Engineer: The target is an SH3 domain-containing protein from Streptomyces, possibly just one domain of it, and the binder is a nanobody.

Target sequence: MQLTGENTMAYYPIAPGYQVNVRRGPSSDSELVKVLPQGSSVSIRCQTRGETVSGPCGTTDVWDCIAPGQYVSDAYVKTGSSGYVAVACSG

Starting nanobody: QVQLVESGGGLVQAGDSLRLSCAASGRTFSSYDVGWFRQAPGKERERVASITASRGRIDYADSVKGRFTISRDNAKRTLYLQMNTLKPEDTAVYYCAASKGAAFNYWGQGTQVTVSS

Predicted structure:
Amino acid sequence: MQLTGENTMAYYPIAPGYQVNVRRGPSSDSELVKVLPQGSSVSIRCQTRGETVSGPCGTTDVWDCIAPGQYVSDAYVKTGSSGYVAVACSG
Amino acid sequence: QVQLVESGGGLVQAGDSLRLSCAASGRTFSSYDVGWFRQAPGKERERVASITASRGRIDYADSVKGRFTISRDNAKRTLYLQMNTLKPEDTAVYYCAASKGAAFNYWGQGTQVTVSS
């Protein structure tokens, strides 16, 4: 765990009980890159808007970029917030 | 909606092969990402293999690469898992699953595979 303010990384758990898809872009039409293991947590690099998804954490058009070319729907990520918790992705 | 039914599980010896089948019904099978998952006693369900709808990309868990082969026949609405060189650690309930979105949300009932040493 990094405690410095400059490079603080927060990890957010994936909603328990789900096999969550990582997509190449912020939509379900994008290529499936991988499926996160149950019990996973992710670091959110940036957030962007895309396809609206309904999931256990709500209905949202927000997608979380967790690595270059890797997006998960925020509807499956327990951020504790209905808004952005990271910077908007530069586009 | 898609409904999924697995078959082909059973008790076999280490080194044996099994072929699992998954029959899909309801909506068009070809529009779904599909996969096989397994759950061993006391463990979390894990992906074994998957095929994407859009480009047919196939991915395997490292533990089964070179031994298992996933395939799909969209005309027959069937997903297959050929399991060769089975090991006791492959013992699990195997689930067929499908996804149209952000997660795999459609699941079969599971079929038991038991590999004895």

Where is the site?

Analyst: It spans target strand residues such as Gln19, Asn21 and Arg23, the loop from Ser28 to Leu32, and Tyr76. Numbering is sequential along each chain, without an antibody scheme. All structures and outcomes here are computed, not measured. Each step is compared with the baseline, the best design so far.

Engineer: Does Asn105Leu, in CDR3, make the nanobody bind better?

Analyst: No, predicted binding stays about the same. Asn105 only grazes the target's Tyr18 and Tyr76. Leucine rests against Tyr18 without evident benefit, so asparagine stays.

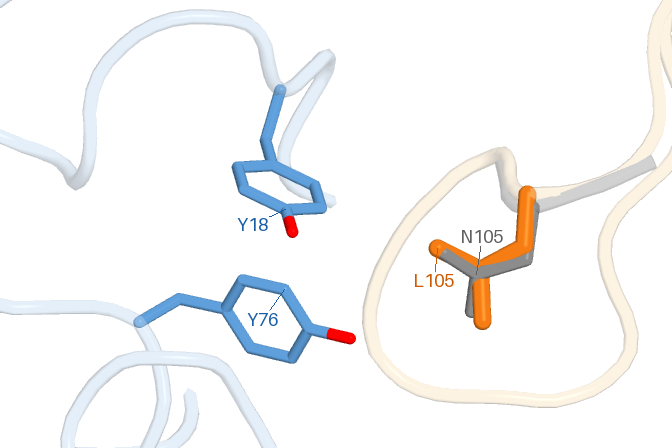
Asn105Leu near Tyr18 and Tyr76, with the old side chain gray, the new one orange and target residues blue. Dashes in these pictures mark polar contacts in a single prediction; the discussion ignores those that don't recur across predictions.

Engineer: With Asp33Pro in CDR1 and Ala103Ser in CDR3, is it a stronger binder or a weaker one?

Analyst: A weaker one, by prediction, with no reliable docking. Asp33 forms a salt bridge with the target's Arg23, and Ala103 lies against its Val20 and Tyr76. Proline removes the charge and serine adds polarity, so either could be responsible.

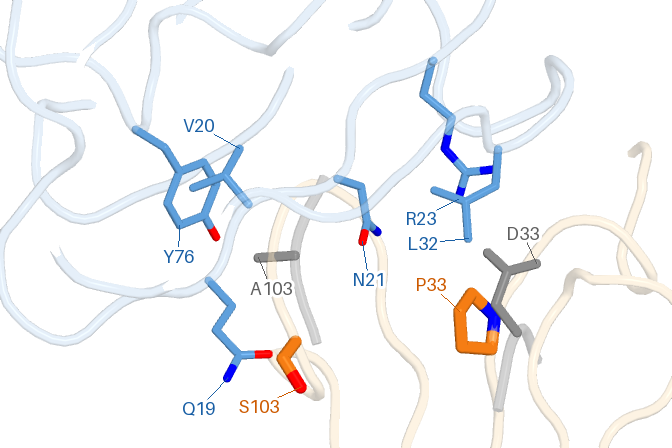
Asp33Pro and Ala103Ser with target Val20, Arg23 and Tyr76.

Engineer: Does Asp33Gly on its own leave the target bound more firmly?

Analyst: No, less firmly in the prediction, and the pose is again uncertain. Glycine cannot pair with the target's Arg23, which suggests the starting design relies on that salt bridge.

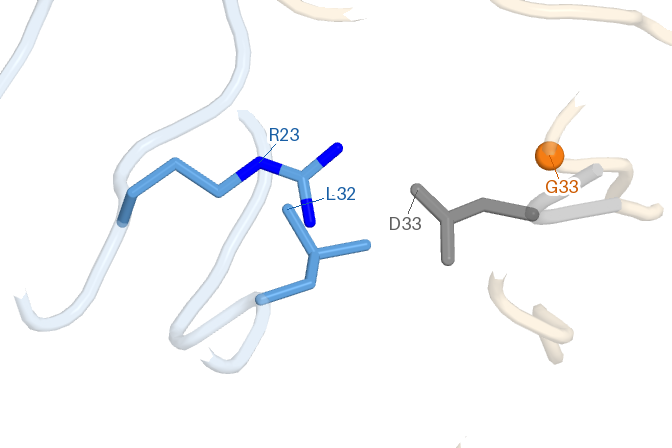
Asp33Gly beside target Arg23 and Leu32.

Engineer: Would you expect Ala103Phe to loosen the hold?

Analyst: Yes, the computed hold loosens, and no convincing complex emerges. Where a methyl group already meets the target's Val20 and Tyr76, there is probably no room for a ring.

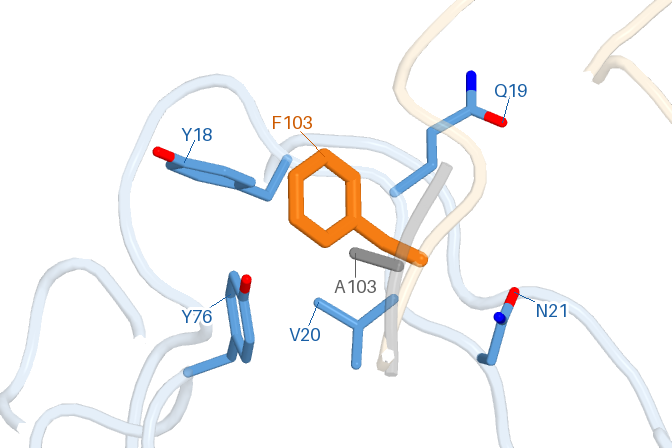
Ala103Phe among target Gln19, Val20 and Tyr76.

Engineer: Might Ala102Gly with Ala103Gly, both in CDR3, bind more poorly?

Analyst: No, it is predicted to bind far better, and becomes the baseline. Position 102 gives up its packing on the target's Val53 and Tyr76, keeps its backbone pairing with Asn21, and adds backbone hydrogen bonds to Asn21 and Tyr76. Position 103 now only brushes the target. The binder's Gly101 and Phe104 lose some backbone bonds, while CDR2 gains contacts with the target's Asp29 and Ser30. A slimmer, more flexible loop may let the nanobody settle differently, though neither glycine can be credited alone.

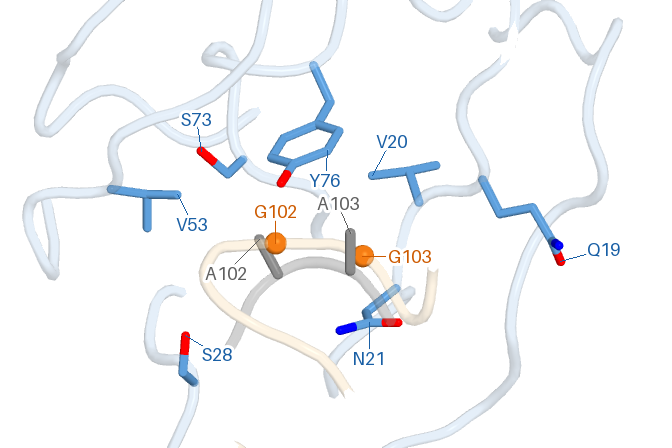
Ala102Gly and Ala103Gly with target Val20, Asn21, Val53 and Tyr76.

Engineer: On this baseline, does Asn105Leu improve binding?

Analyst: No, predicted binding is far worse, without a dependable pose. Asn105 now sits against the target's Tyr18 and Gln19 and hydrogen-bonds to the Gln19 backbone, which a leucine side chain cannot do. A replacement that is harmless in one setting seems costly once the residue has a job.

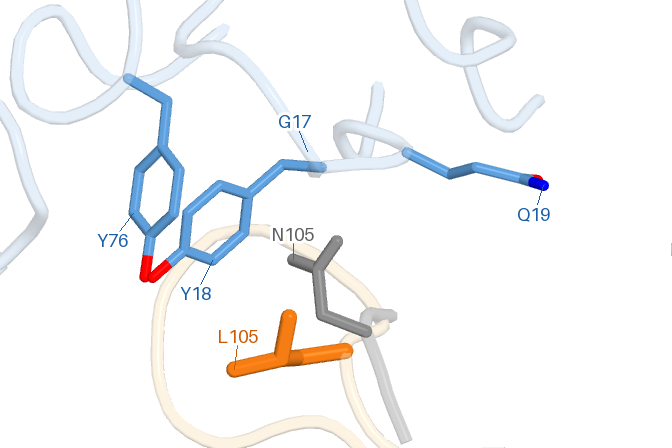
Asn105Leu beside target Tyr18 and Gln19.

Engineer: Is Gly102Phe with Gly103His stronger or weaker?

Analyst: Much weaker, the prediction says, and the nanobody finds no settled position. Gly102 bonds through its backbone to the target's Asn21 and Tyr76, with Gly103 lying close by. The rings plausibly crowd this approach, but their effects cannot be separated.

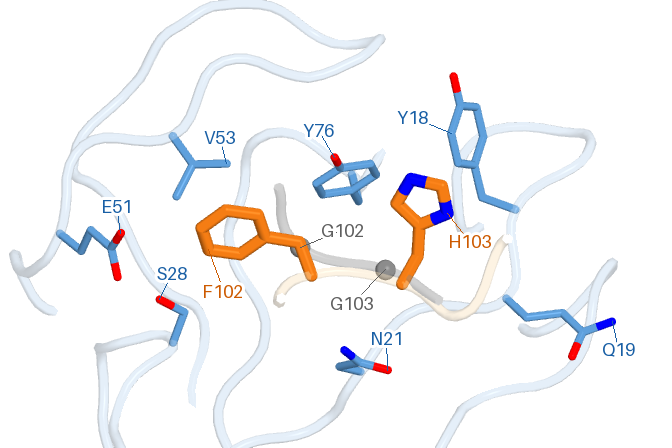
Gly102Phe and Gly103His near target Gln19, Asn21 and Tyr76.

Engineer: Does Gly56Glu, in CDR2, give a firmer grip?

Analyst: No, the modelled grip is less firm. Gly56 skims the target's Asp29, and glutamate puts a like charge beside it. Repulsion may explain why the binder's Thr52 loses its hydrogen bond to Asp29 and Arg55 loses its packing there.

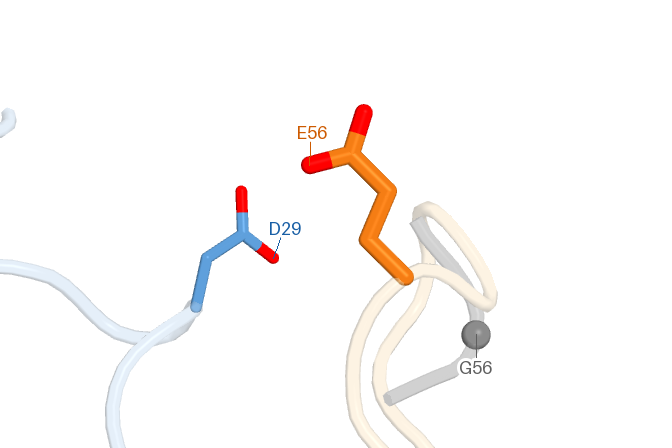
Gly56Glu next to target Asp29.

Engineer: Would Arg55Asn in CDR2, together with Ser99Asn in CDR3, loosen the hold?

Analyst: Yes, it is predicted to loosen greatly, leaving the pose unresolved. Arg55 lies against the target's Asp29 and bonds to it through the backbone, while Ser99 hydrogen-bonds to the target's Asn21. Losing a positive charge or enlarging the serine could each do harm.

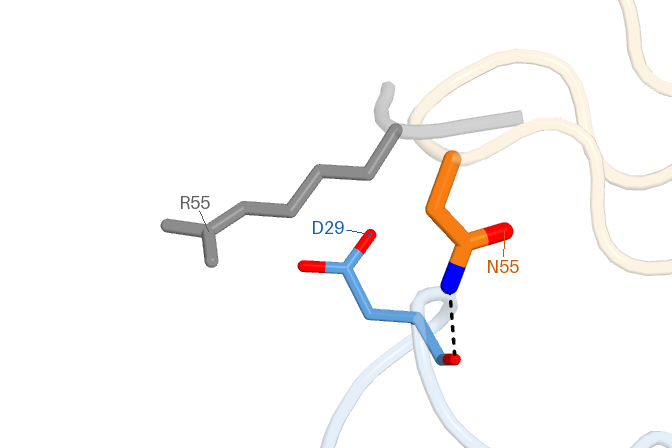
The Arg55Asn replacement beside target Asp29.

Engineer: Might Asn105Asp bind more poorly?

Analyst: Yes, far poorer binding is expected, with no trustworthy placement. Aspartate has nearly asparagine's shape but lacks its hydrogen-bond donor. Together with the leucine result on this baseline, that points to the amide's bond with the target's Gln19 backbone as important.

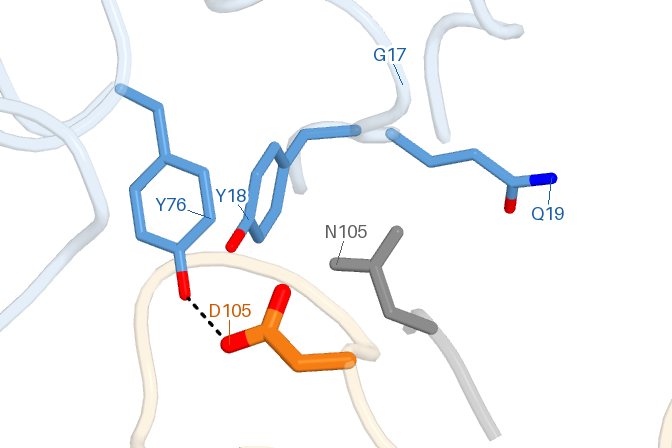
Asn105Asp with target Tyr18 and Gln19.

Engineer: Does Phe104Trp, in CDR3, raise binding?

Analyst: Yes, predicted binding rises sharply, and this is the new baseline. Phe104 rests on the target's Asn21, Leu32 and Val35, with a backbone bond to Asn21. Trp104 instead packs against Gln19, pairs with its backbone and hydrogen-bonds to Asn21, plausibly helped by the indole's NH donor. Elsewhere, the binder's Arg47 meets Val35 and Arg55 forms a salt bridge with Asp29. The Asp33 bridge to the target's Arg23 disappears, so the benefit may come from a wider rearrangement.

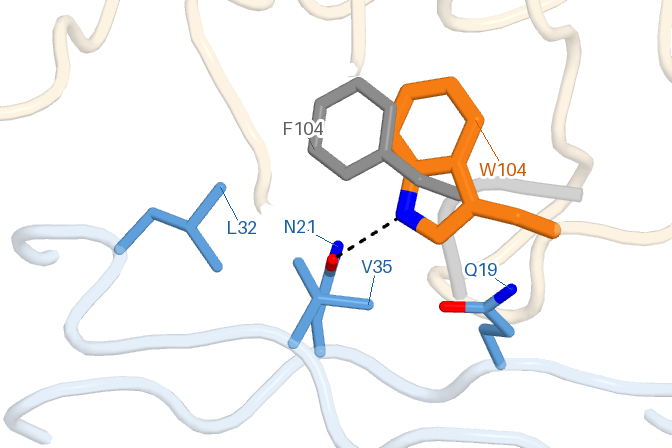
Phe104Trp among target Gln19, Asn21, Leu32 and Val35.

Engineer: Is Arg55Ile a stronger binder or a weaker one?

Analyst: A weaker one, as computed. Isoleucine still touches the target's Asp29 but cannot form the salt bridge, so contact alone seems insufficient.

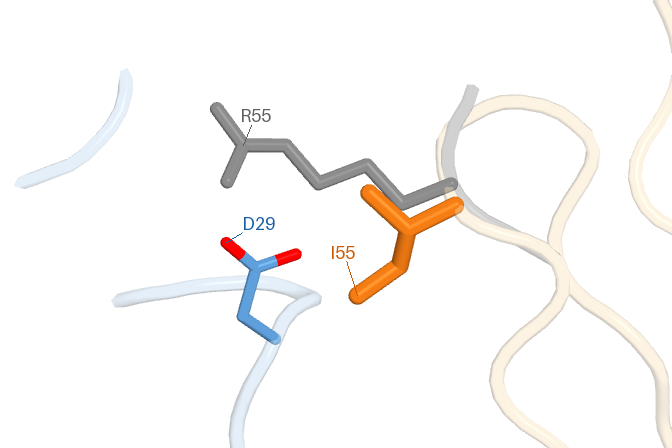
Arg55Ile against target Asp29.

Engineer: Does Gly102Lys leave the target more firmly bound?

Analyst: No, far less firmly by prediction, and no credible pose appears. Gly102 pairs with the backbone of the target's Asn21. A long, positively charged side chain may be hard to accommodate near Val53 and Tyr76, though the contacts do not settle the cause.

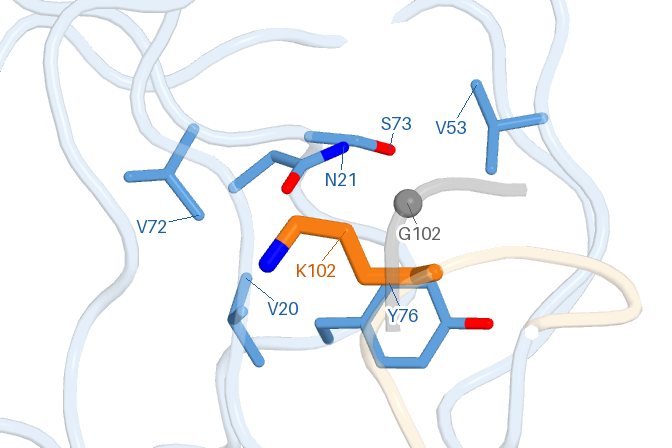
Gly102Lys, laid onto the earlier design's pose, near target Asn21, Val53 and Tyr76.

Engineer: Would you expect Gly103Ile to loosen the hold?

Analyst: Yes, the predicted hold loosens drastically, and the docking is uncertain. Gly103 just grazes the target's Tyr18, Gln19, Val20 and Tyr76. As with phenylalanine earlier, the likely trouble is a lack of space, or a loop shape that suits glycine.

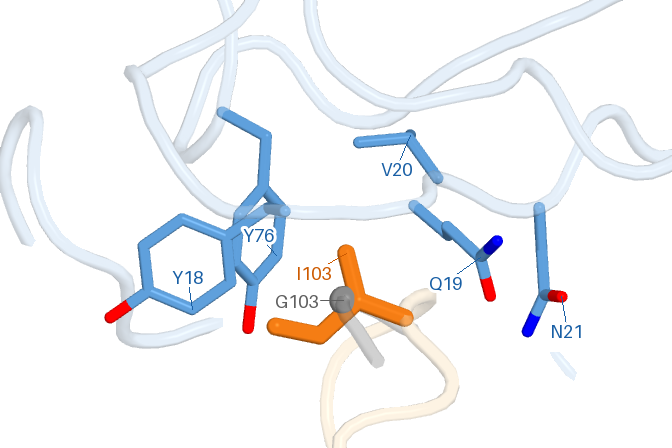
Gly103Ile among target Tyr18, Gln19, Val20 and Tyr76.

Engineer: Might Arg57Val, in CDR2, bind more poorly?

Analyst: Yes, much poorer binding is expected, with no clear pose. Arg57 sits near a like charge, the target's Arg23, but it also lies along Asp29 and Ser30 and hydrogen-bonds to their backbones. Valine lacks both the reach and the donors, which apparently outweighs any relief from repulsion.

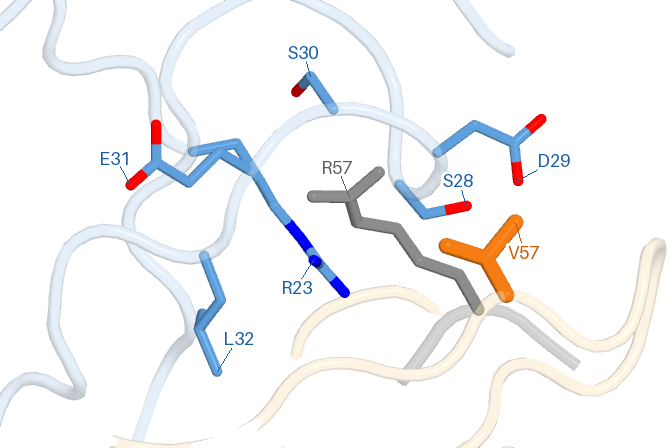
Arg57Val with target Arg23, Asp29 and Ser30.

Engineer: Does Arg55Lys make it bind better?

Analyst: No, computed binding is about the same, and arginine stays. Lysine keeps both the packing and the salt bridge with the target's Asp29. Set beside isoleucine, this suggests that positive charge is what counts.

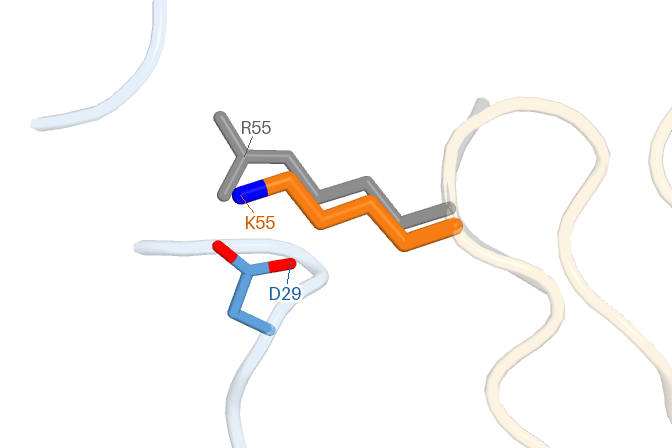
Arg55Lys beside target Asp29.

Engineer: Which describes Gly102Gln, stronger or weaker?

Analyst: Stronger, in the prediction, and it becomes the baseline. Glutamine keeps glycine's backbone pairing with the target's Asn21 and adds hydrogen bonds to Asn21 and Arg23. It also nestles against Val53, Trp63, Ser73 and Tyr76, and its backbone bonds to Tyr76 as the binder's Lys100 stops doing so. There is evidently room here, and a neutral amide probably suits a pocket bordered by Arg23 better than lysine's positive charge does.

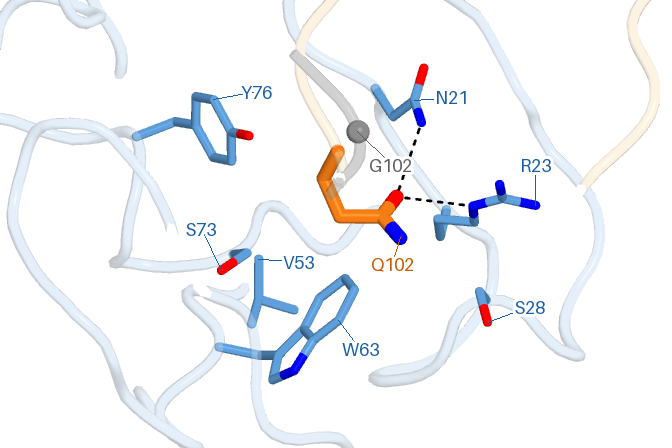
Gly102Gln among target Asn21, Arg23, Val53, Trp63, Ser73 and Tyr76.

Engineer: Does Asp59Gln, in CDR2, hold the target more firmly?

Analyst: No, the modelled hold is far less firm. Glutamine preserves aspartate's packing and hydrogen bond at the target's Leu32, but loses the salt bridge with Arg23. The binder's Arg55 and Arg57 also lose packing along Asp29 to Glu31, so that charge pair may steady the whole of CDR2.

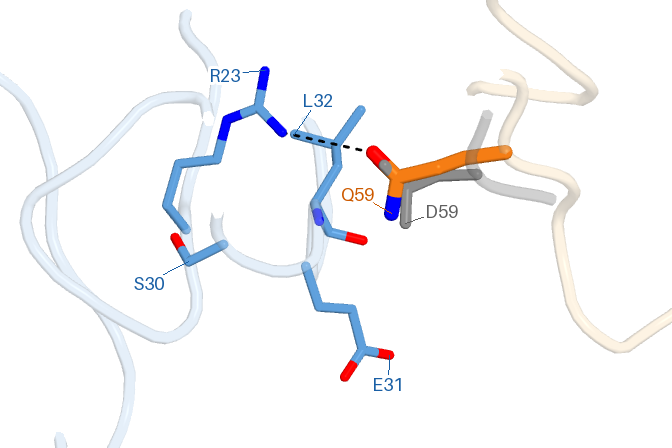
Asp59Gln with target Arg23, Ser30, Glu31 and Leu32.

Engineer: Which design is best overall?

Analyst: The one carrying Ala102Gln, Ala103Gly and Phe104Trp. It is predicted to bind far better than the starting nanobody, with a confidently modelled interface.

Final sequence: QVQLVESGGGLVQAGDSLRLSCAASGRTFSSYDVGWFRQAPGKERERVASITASRGRIDYADSVKGRFTISRDNAKRTLYLQMNTLKPEDTAVYYCAASKGQGWNYWGQGTQVTVSS

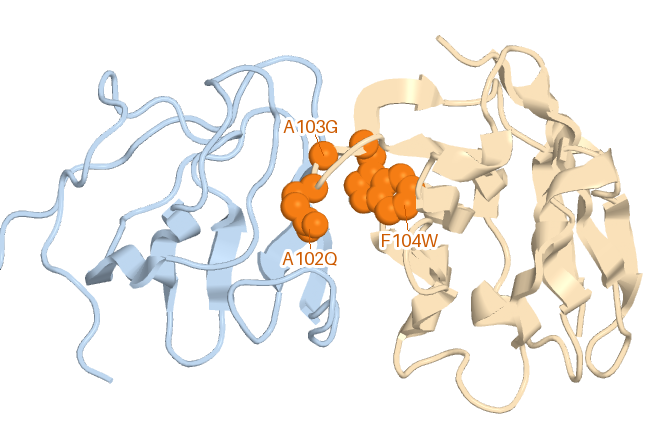
The whole final complex, with the target pale blue, the binder pale orange and side chains that differ from the start as orange spheres.

Engineer: So what does this target want from a binder?

Analyst: The predictions favor a CDR3 that pairs its backbone with the target's Gln19 and Asn21. That loop does best with glutamine at 102 to fill the pocket beside Arg23, glycine at 103, tryptophan at 104 and asparagine at 105 as a hydrogen-bonding amide.

In CDR2, they favor arginine or lysine at 55 opposite the target's Asp29, arginine at 57 to bond with that loop's backbone, and aspartate at 59 opposite Arg23. The binder's Asp33 partners Arg23 in the starting design, and removing the acidic partner is unfavorable in both arrangements. Framework residues Phe37, Arg47 and Trp107 also contact the target, but are untested.

The predictions argue against bulk at 103, lysine at 102, leucine or aspartate at 105 in the improved loop, a negative charge at 56, and isoleucine or valine in place of the arginines at 55 and 57.